A binder for this site on an ACT domain-containing protein from a Clostridiaceae bacterium has two kinds of chemistry to satisfy. An exposed strand edge offers backbone groups for hydrogen bonding, while the neighbouring helix mixes greasy leucines with charged aspartates.

Target sequence: MTNKNREKFYLIEKNACPEVFRKVIKVKDGIRKKYYPSINQAVKEVGISRSAYYKYHKSVYTYQGSDLDSIDIFNIISEIDLVSPLDVLLIFDENSAKIISIQQSPVTRGMSTIQIICRNLFKSRADKIIQSLQKINGIIQVNHNAIRG

Starting minibinder, 68 residues: MKELINSLLIRNKSSLSVIKDGDKFEFTFIVENDDSETEFSNDYGADYSMLIGDIKEFLKEVEEILKQ

Here is the predicted structure of the unmutated complex.
Amino acid sequence: MTNKNREKFYLIEKNACPEVFRKVIKVKDGIRKKYYPSINQAVKEVGISRSAYYKYHKSVYTYQGSDLDSIDIFNIISEIDLVSPLDVLLIFDENSAKIISIQQSPVTRGMSTIQIICRNLFKSRADKIIQSLQKINGIIQVNHNAIRG
Amino acid sequence: MKELINSLLIRNKSSLSVIKDGDKFEFTFIVENDDSETEFSNDYGADYSMLIGDIKEFLKEVEEILKQ
Repeated sequence: MTNKNREKFYLIEKNACPEVFRKVIKVKDGIRKKYYPSINQAVKEVGISRSAYYKYHKSVYTYQGSDLDSIDIFNIISEIDLVSPLDVLLIFDENSAKIISIQQSPVTRGMSTIQIICRNLFKSRADKIIQSLQKINGIIQVNHNAIRG
Repeated sequence: MKELINSLLIRNKSSLSVIKDGDKFEFTFIVENDDSETEFSNDYGADYSMLIGDIKEFLKEVEEILKQ
């Protein structure tokens, strides 16, 4: 069963991102770098409407990691009677994962979701983590998303 | 001890958050009651070799407080 926790943001590869969102980023960057004296001039030069800019400007951001940074997001659904969050964390530790966030949701109907976000995890290590988790009795689902910088 | 810490994490309407902020891990544990929340927090140095042990120590401290 897939965890239905609400997602607050998606991460989208630049080349797959709709042009309007890329232009919003271009306006924000140009204003920050003082290429334009006003938002009105910025949106005109970049080629989006002012209304489109304001519609999305609080919802669209760049990921500001280094050129070599990557993040891996694991959402792990577990049966609480069979596996502990510490058992899950040991798998990540054994694979030397650089964890930047651990979020365990409250238990609902005997299940919980553990979200773990790692920085700079090689694909081979991510694959090993997934394989190890899937062997644990009580792990229902392992969802993995990787953003490579 | 291990089973008690896991029971704390698992049984209550609770959540655990660990976030790396620069050179620290910030730990937060929230217990939800019917009409309130109780929050426990602490900071530990961002040493990955100590992370699992620090989580266990933090949760042990939370457990001791909740037993009172």

The binder's first strand pairs with the target's Ile100, Ile102 and Gln104. Its first helix lies against the target's Ile80, Ser84 and Pro85, and its second covers Leu86, Leu89 and Leu90. Every structure and binding effect here comes from a computer prediction, and none is measured. Each round makes swaps in the incumbent, the best design so far.

## Round 1: Y48Q

Tyr48, on the binder's second helix, rests against the target's Lys98 and Ile99 and hydrogen-bonds to the Ile99 backbone. With glutamine there, predicted binding is stronger, and the swap is kept.

Gln48 holds on to Ile99 and adds a hydrogen bond to the backbone of target Ala97. A slim amide that both donates and accepts hydrogen bonds probably suits this exposed backbone better than a bulky ring.

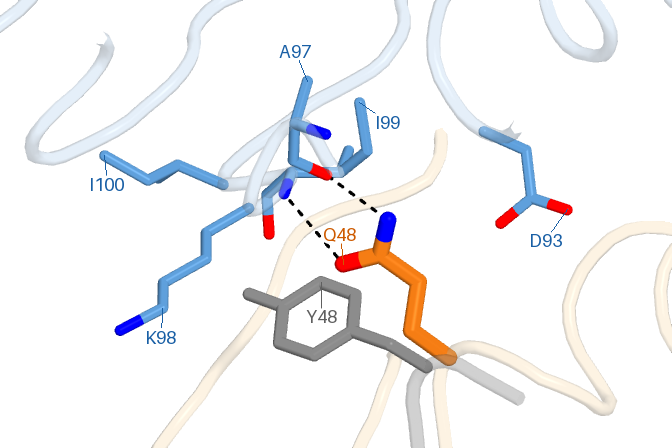
Y48Q, with the old side chain in gray, the new one in orange, and target residues including Asp93, Ala97 and Ile99 in blue. Here and below, any dashes link polar atoms that lie close in one sampled model; the description keeps to bonds found in a majority of the models.

## Round 2: L9T

Leu9, on the binder's first helix, now touches the target's Gln104. Threonine brings a large predicted loss, so leucine stays.

The variant cannot be placed reliably on the target. Threonine is shorter, more polar and less comfortable in a helix, and any of these could be the cause.

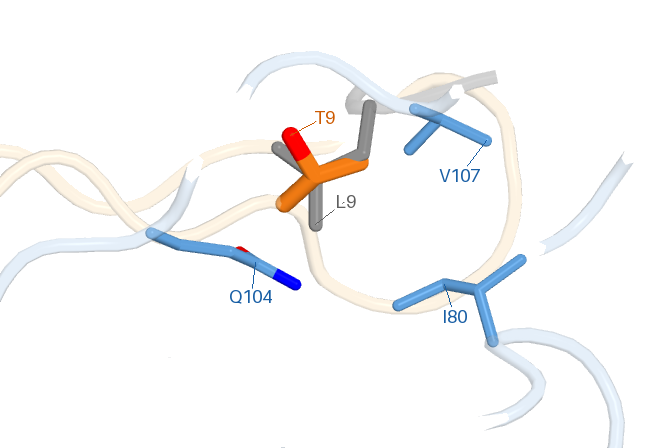
L9T beside target Ile80, Gln104 and Val107.

## Round 3: L9F+T38I+G45P+I52R

Binder Leu9 meets target Gln104, and binder Ile52 sits on target Leu89 and Leu90. Thr38 and Gly45, on the binder's third strand, make no lasting contact. The combination is expected to enhance affinity and becomes the incumbent.

Phe9 still meets Gln104. Arg52 spans target Leu86, Leu89 and Leu90 and forms a salt bridge with Asp93, which also gains a hydrogen bond from binder Gln48. Arginine seems well matched, with a hydrocarbon stem for the leucines and a charged tip for the acid, but no swap can be credited alone.

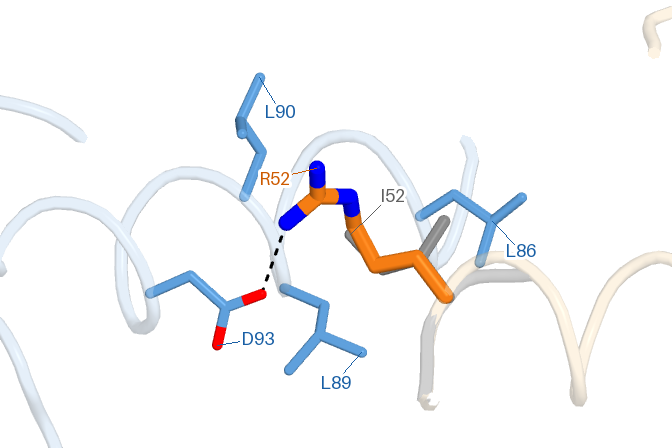
I52R with target Leu86, Leu89, Leu90 and Asp93, the old binder overlaid on the new pose.

## Round 4: I10A+L16A+E37Q+E39I

The binder's Ile10 leans on target Ile80, and its Leu16 pairs with the backbone of target Gln104. Neither glutamate has a steady partner on the target. Predicted binding is much weaker, and the set is dropped.

No trustworthy bound arrangement emerges. Trimming two large hydrophobic side chains may remove support from the interface or from the binder's own fold.

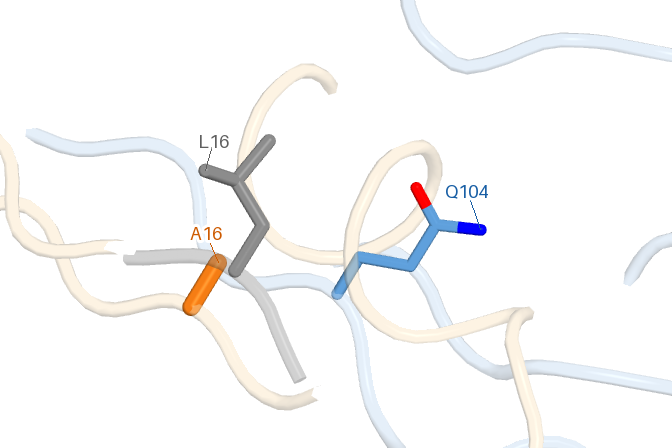
L16A near target Gln104, the variant overlaid on the earlier pose.

## Round 5: K13I+S14F

Lys13, in a binder loop, contacts the target's Pro106, while binder Ser14 only grazes Ser105 and Pro106. The pair is expected to reduce affinity sharply and is discarded.

Both new residues keep those contacts, but the binder's Ile5 and Ile10 leave target Ile80, and its Ser15 leaves Pro106. The swaps may shift how the binder sits, at a cost that new polar contacts from its Lys2 do not repay.

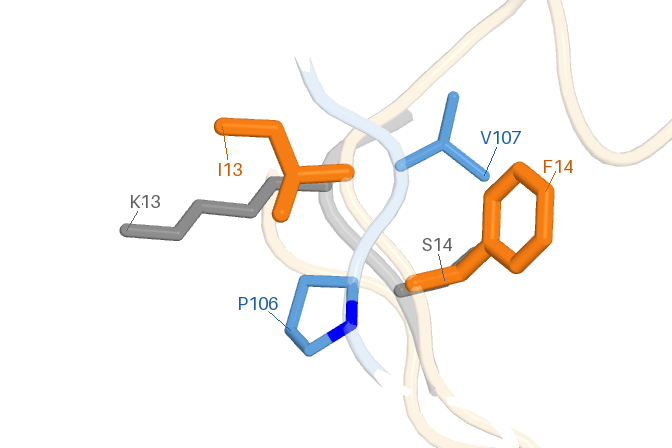
K13I+S14F beside target Pro106 and Val107.

## Round 6: S7G+E63D

Ser7 and Glu63, one on each binder helix, have no consistent contact with the target. The result is a predicted gain, and both swaps carry forward.

The replacements do not engage the target either. Elsewhere, binder Asn6 gains packing and a backbone hydrogen bond at target Ile80, binder Ile5 moves from Ile80 to target Leu86, and some other contacts fade. The effect looks indirect, and the contacts do not settle its cause.

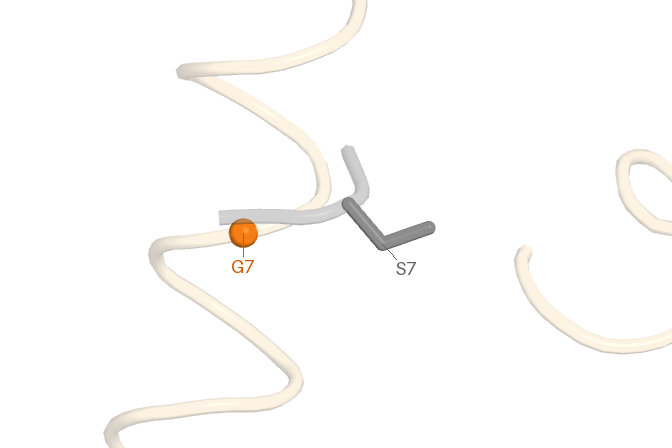
S7G, with no target residue near enough to draw.

## Round 7: L16F+Q48K

Binder Leu16 pairs with target Gln104, and binder Gln48 hydrogen-bonds to the target's Asp93 and the backbones of Ala97 and Ile99. Predicted binding falls steeply, leaving the incumbent in place.

Phe16 preserves the strand pairing. Lys48 bonds to the backbones of target Ser96 and Ala97, giving up Asp93 and Ile99. That broken network is a plausible cause, though the ring at 16 may contribute.

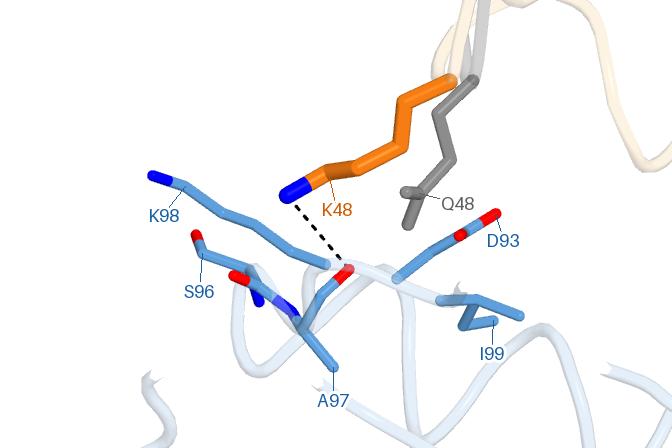
Q48K among target Asp93, Ser96, Ala97, Lys98 and Ile99.

## Round 8: V18I+Q48F

The binder's Val18 pairs with the backbone of target Ile102, and its Gln48 links target Asp93, Ala97 and Ile99. A large predicted loss rules this variant out.

Ile18 keeps the pairing and adds packing against Ile102. Phe48 touches Ile99, but its ring cannot replace glutamine's hydrogen bonds. This again suggests that the amide matters, although the swap is not tested alone.

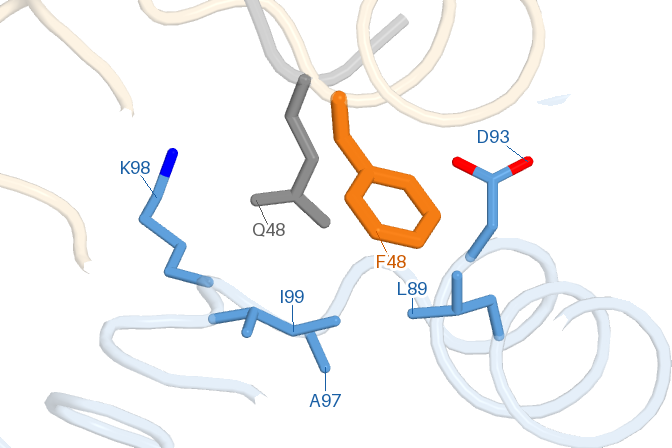
Q48F with target Leu89, Asp93, Ala97, Lys98 and Ile99.

## Round 9: I19V

Ile19, on the binder's first strand, brushes the target's Ile100, Ser101 and Gln103. Predicted binding is about the same, and isoleucine stays.

Valine still skims Ile100 and Ser101, so the missing carbon apparently contributes little.

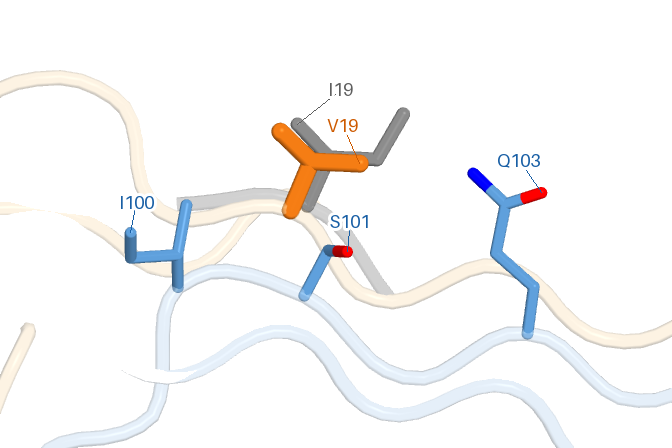
I19V opposite target Ile100, Ser101 and Gln103.

## Round 10: S36G+G53D

Neither Ser36 on the binder's third strand nor Gly53 on its second helix holds a target contact. Expected affinity hardly moves, and the incumbent remains.

The new residues also stay out of the interface, which probably explains the tolerance.

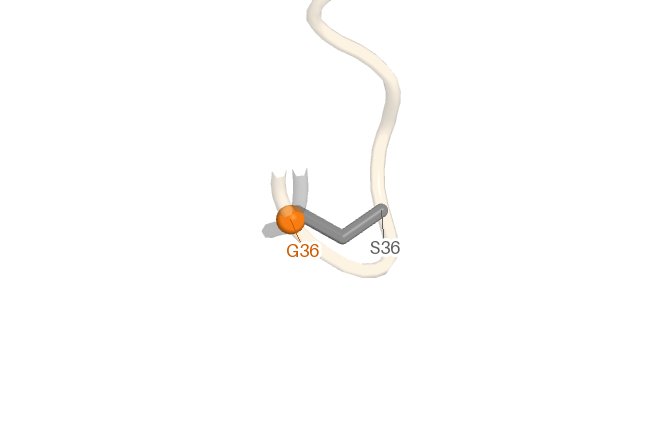
S36G, with no target residue within drawing range.

## Round 11: V18E+K20E+R52E+K56S

Binder Val18 and Lys20 pair with target Ile102 and Ile100. Binder Arg52 covers the target's leucines and bridges to Asp93, while binder Lys56 just reaches target Leu86. Predicted binding is far weaker, and none of the swaps is kept.

The variant finds no dependable position. Glutamate at 52 would likely repel Asp93, and at 18 it would put charge beside hydrophobic Ile102, but their effects cannot be separated.

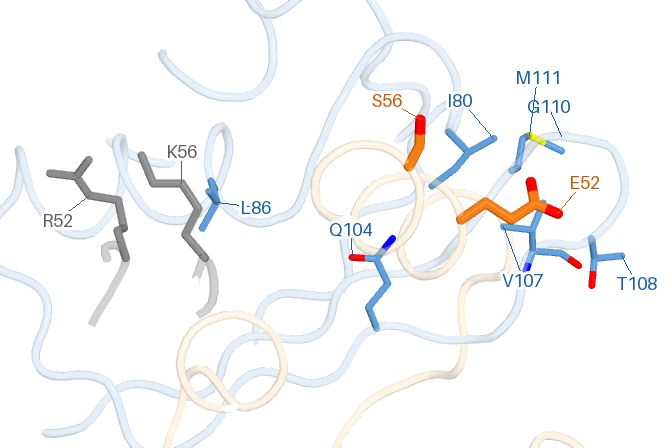
R52E+K56S, overlaid on the earlier pose, with target residues including Ile80, Leu86 and Gln104.

## Round 12: D43E

Asp43, on the binder's third strand, has no regular target partner. The swap leaves predicted binding essentially unchanged and is not adopted.

Glutamate carries the same charge on a longer arm and finds no partner either.

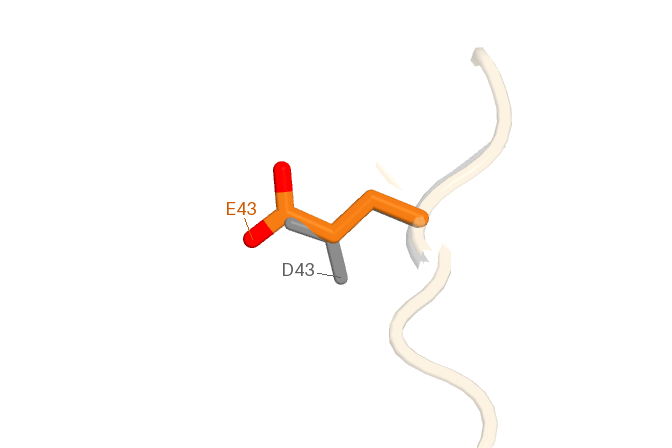
D43E, with no target residue close enough to show.

## Round 13: N42R

The binder's neighbouring Asn42 also lies outside the interface. There is no clear predicted gain or loss, so the incumbent stands.

Arg42 forms no stable target contact, suggesting that extra positive charge does little without a partner in reach.

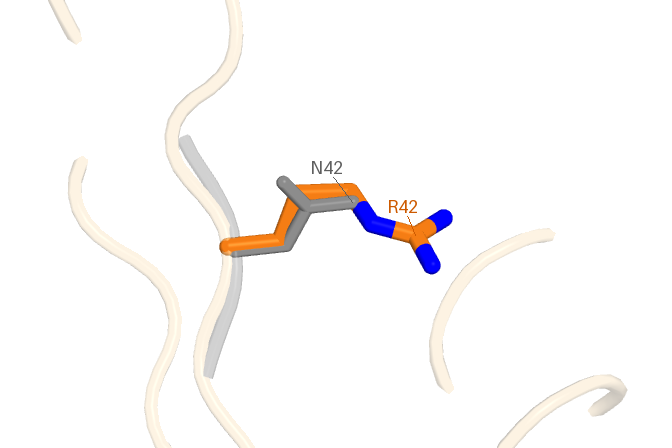
N42R, the old binder overlaid on the new pose, with no target residue nearby.

## Round 14: N6L+S14M+I19L+L51I

Binder Asn6 hydrogen-bonds to the backbones of target Ile80 and Val83, and binder Leu51 nestles against target Leu89 and Ile99. The binder's Ser14 and Ile19 make only glancing contacts. These swaps are expected to reduce affinity greatly and are set aside.

The modelled complex is too uncertain to read. Leucine cannot make asparagine's side-chain hydrogen bonds, so N6L is a reasonable suspect, though reshaping position 51 could also hurt.

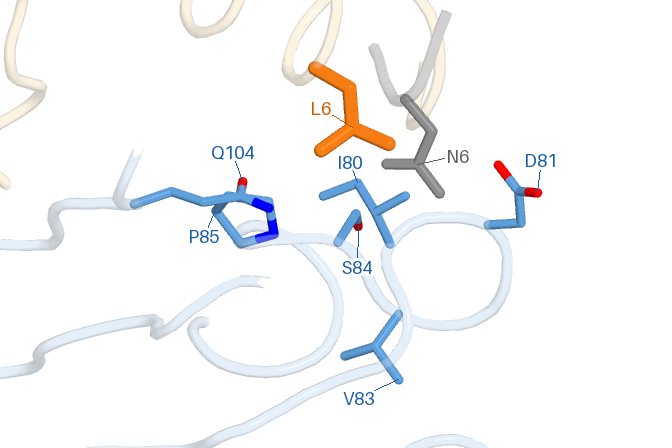
N6L with target residues including Ile80, Val83 and Ser84.

## Round 15: I19N

Binder Ile19 lightly touches the target strand at Ile100, Ser101 and Gln103. With asparagine, predicted binding holds level, and the swap is not carried forward.

Asn19 hydrogen-bonds to Ser101 and Gln103, while binder Leu51 loses touch with target Leu89. Exposed hydrogen bonds often merely replace bonds to water, which may be why isoleucine, valine and asparagine fare alike.

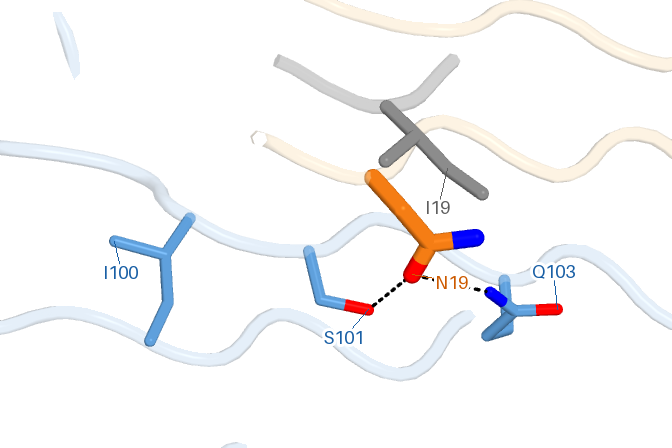
I19N facing target Ile100, Ser101 and Gln103.

## Round 16: F9H+L16V+E32H+R52F

The binder's Phe9 contacts target Ile80 and Gln104, its Leu16 pairs with Gln104, and its Glu32 grazes target Pro106. Its Arg52 joins the target's leucines to Asp93. The predicted loss is large, and the incumbent is retained.

Phe52 covers the same leucines without the salt bridge. His9 hydrogen-bonds to Gln104 but lets go of Ile80, as does binder Ile10. Either the missing charge pair or the loosened first helix could be responsible.

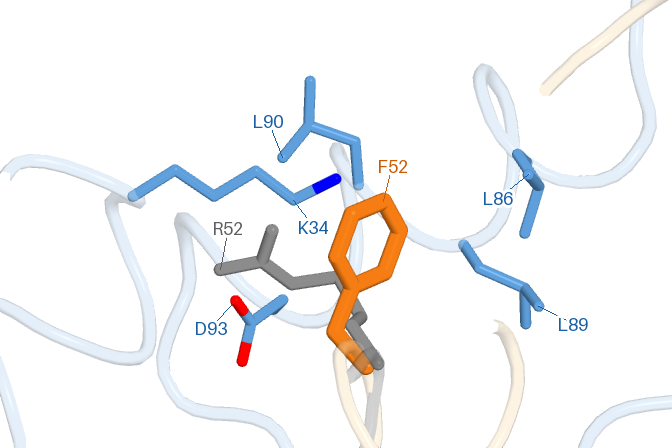
R52F with target residues including Leu86, Leu89, Leu90 and Asp93, the old binder overlaid on the new pose.

## Round 17: K2R+L16Y+F25L+I55T

Binder Lys2 forms a salt bridge with target Asp87 and bonds to the Leu82 backbone. The binder's Leu16 pairs with target Gln104, its Phe25 skims target Ile99, and its Ile55 rests on target Leu86. Predicted binding is much weaker, so all four are dropped.

No convincing placement results. Threonine may cover Leu86 poorly, and the swaps at 16 and 25 may disturb the binder's internal packing.

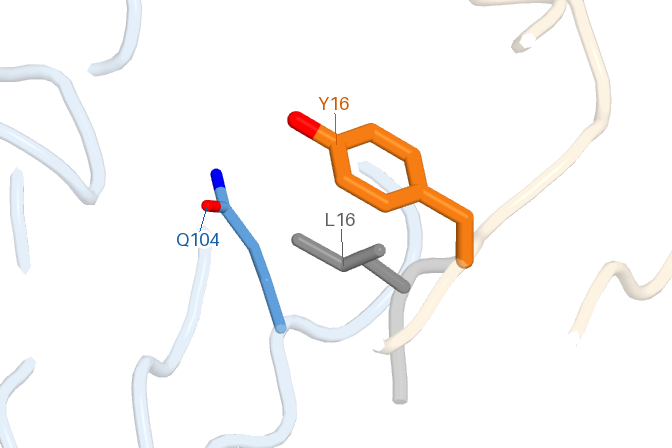
L16Y near target Gln104, the variant overlaid on the earlier pose.

## Round 18: I10K+K13N

Binder Ile10 lies against target Ile80, and binder Lys13 now only brushes target Pro106. Expected affinity is similar, and the incumbent stays.

Lys10 keeps the Ile80 contact and adds a salt bridge with target Asp81, while binder Asn6 loses target Val83 and Ser84. The gains and losses may cancel.

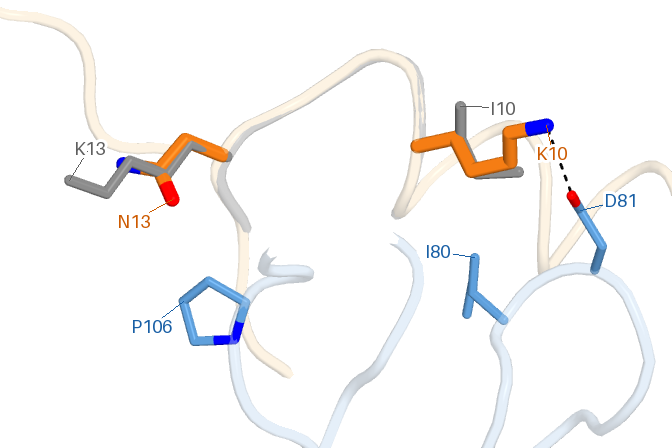
I10K+K13N with target Ile80, Asp81 and Pro106.

## What the predictions favor

The best design comes from round 6 and carries S7G+L9F+T38I+G45P+Y48Q+I52R+E63D. Its predicted binding is far stronger than the starting design's, and its interface is modelled with confidence.

Final sequence: MKELINGLFIRNKSSLSVIKDGDKFEFTFIVENDDSEIEFSNDYPADQSMLRGDIKEFLKEVDEILKQ

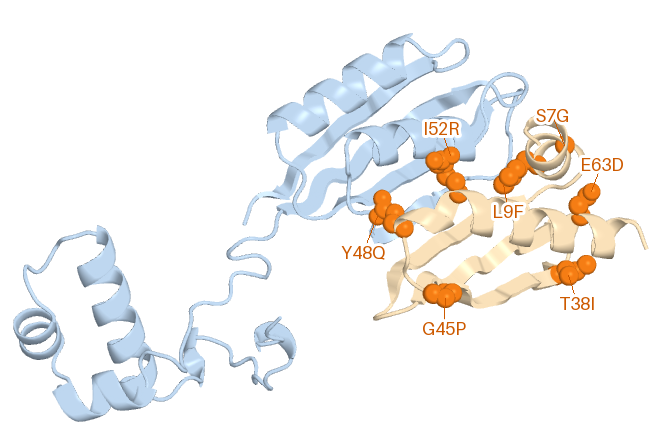
The final complex, with the target pale blue, the binder pale orange, and side chains that differ from the start as orange spheres.

The predictions favor a binder strand whose positions 16, 18 and 20 pair with the target's Gln104, Ile102 and Ile100, supported by two helices. On the second helix, they favor glutamine at 48 for the target's Asp93 and exposed backbone, arginine at 52 for both the leucines and Asp93, and hydrophobic side chains at 51 and 55. On the first, they favor lysine at 2 near target Asp87, hydrophobic bulk at 5 and 9, an amide at 6 for the target's loop backbone, and enough hydrocarbon at 10 to reach target Ile80.

The clearest thing to avoid is threonine at 9. Replacing Gln48, Arg52, Asn6 or Leu16 in the binder, or putting bulky hydrophobic residues at 13 and 14, also accompanies large predicted losses, though always in combined swaps. The changes tried at 19, 36, 42, 43 and 53 are tolerated but bring no predicted gain.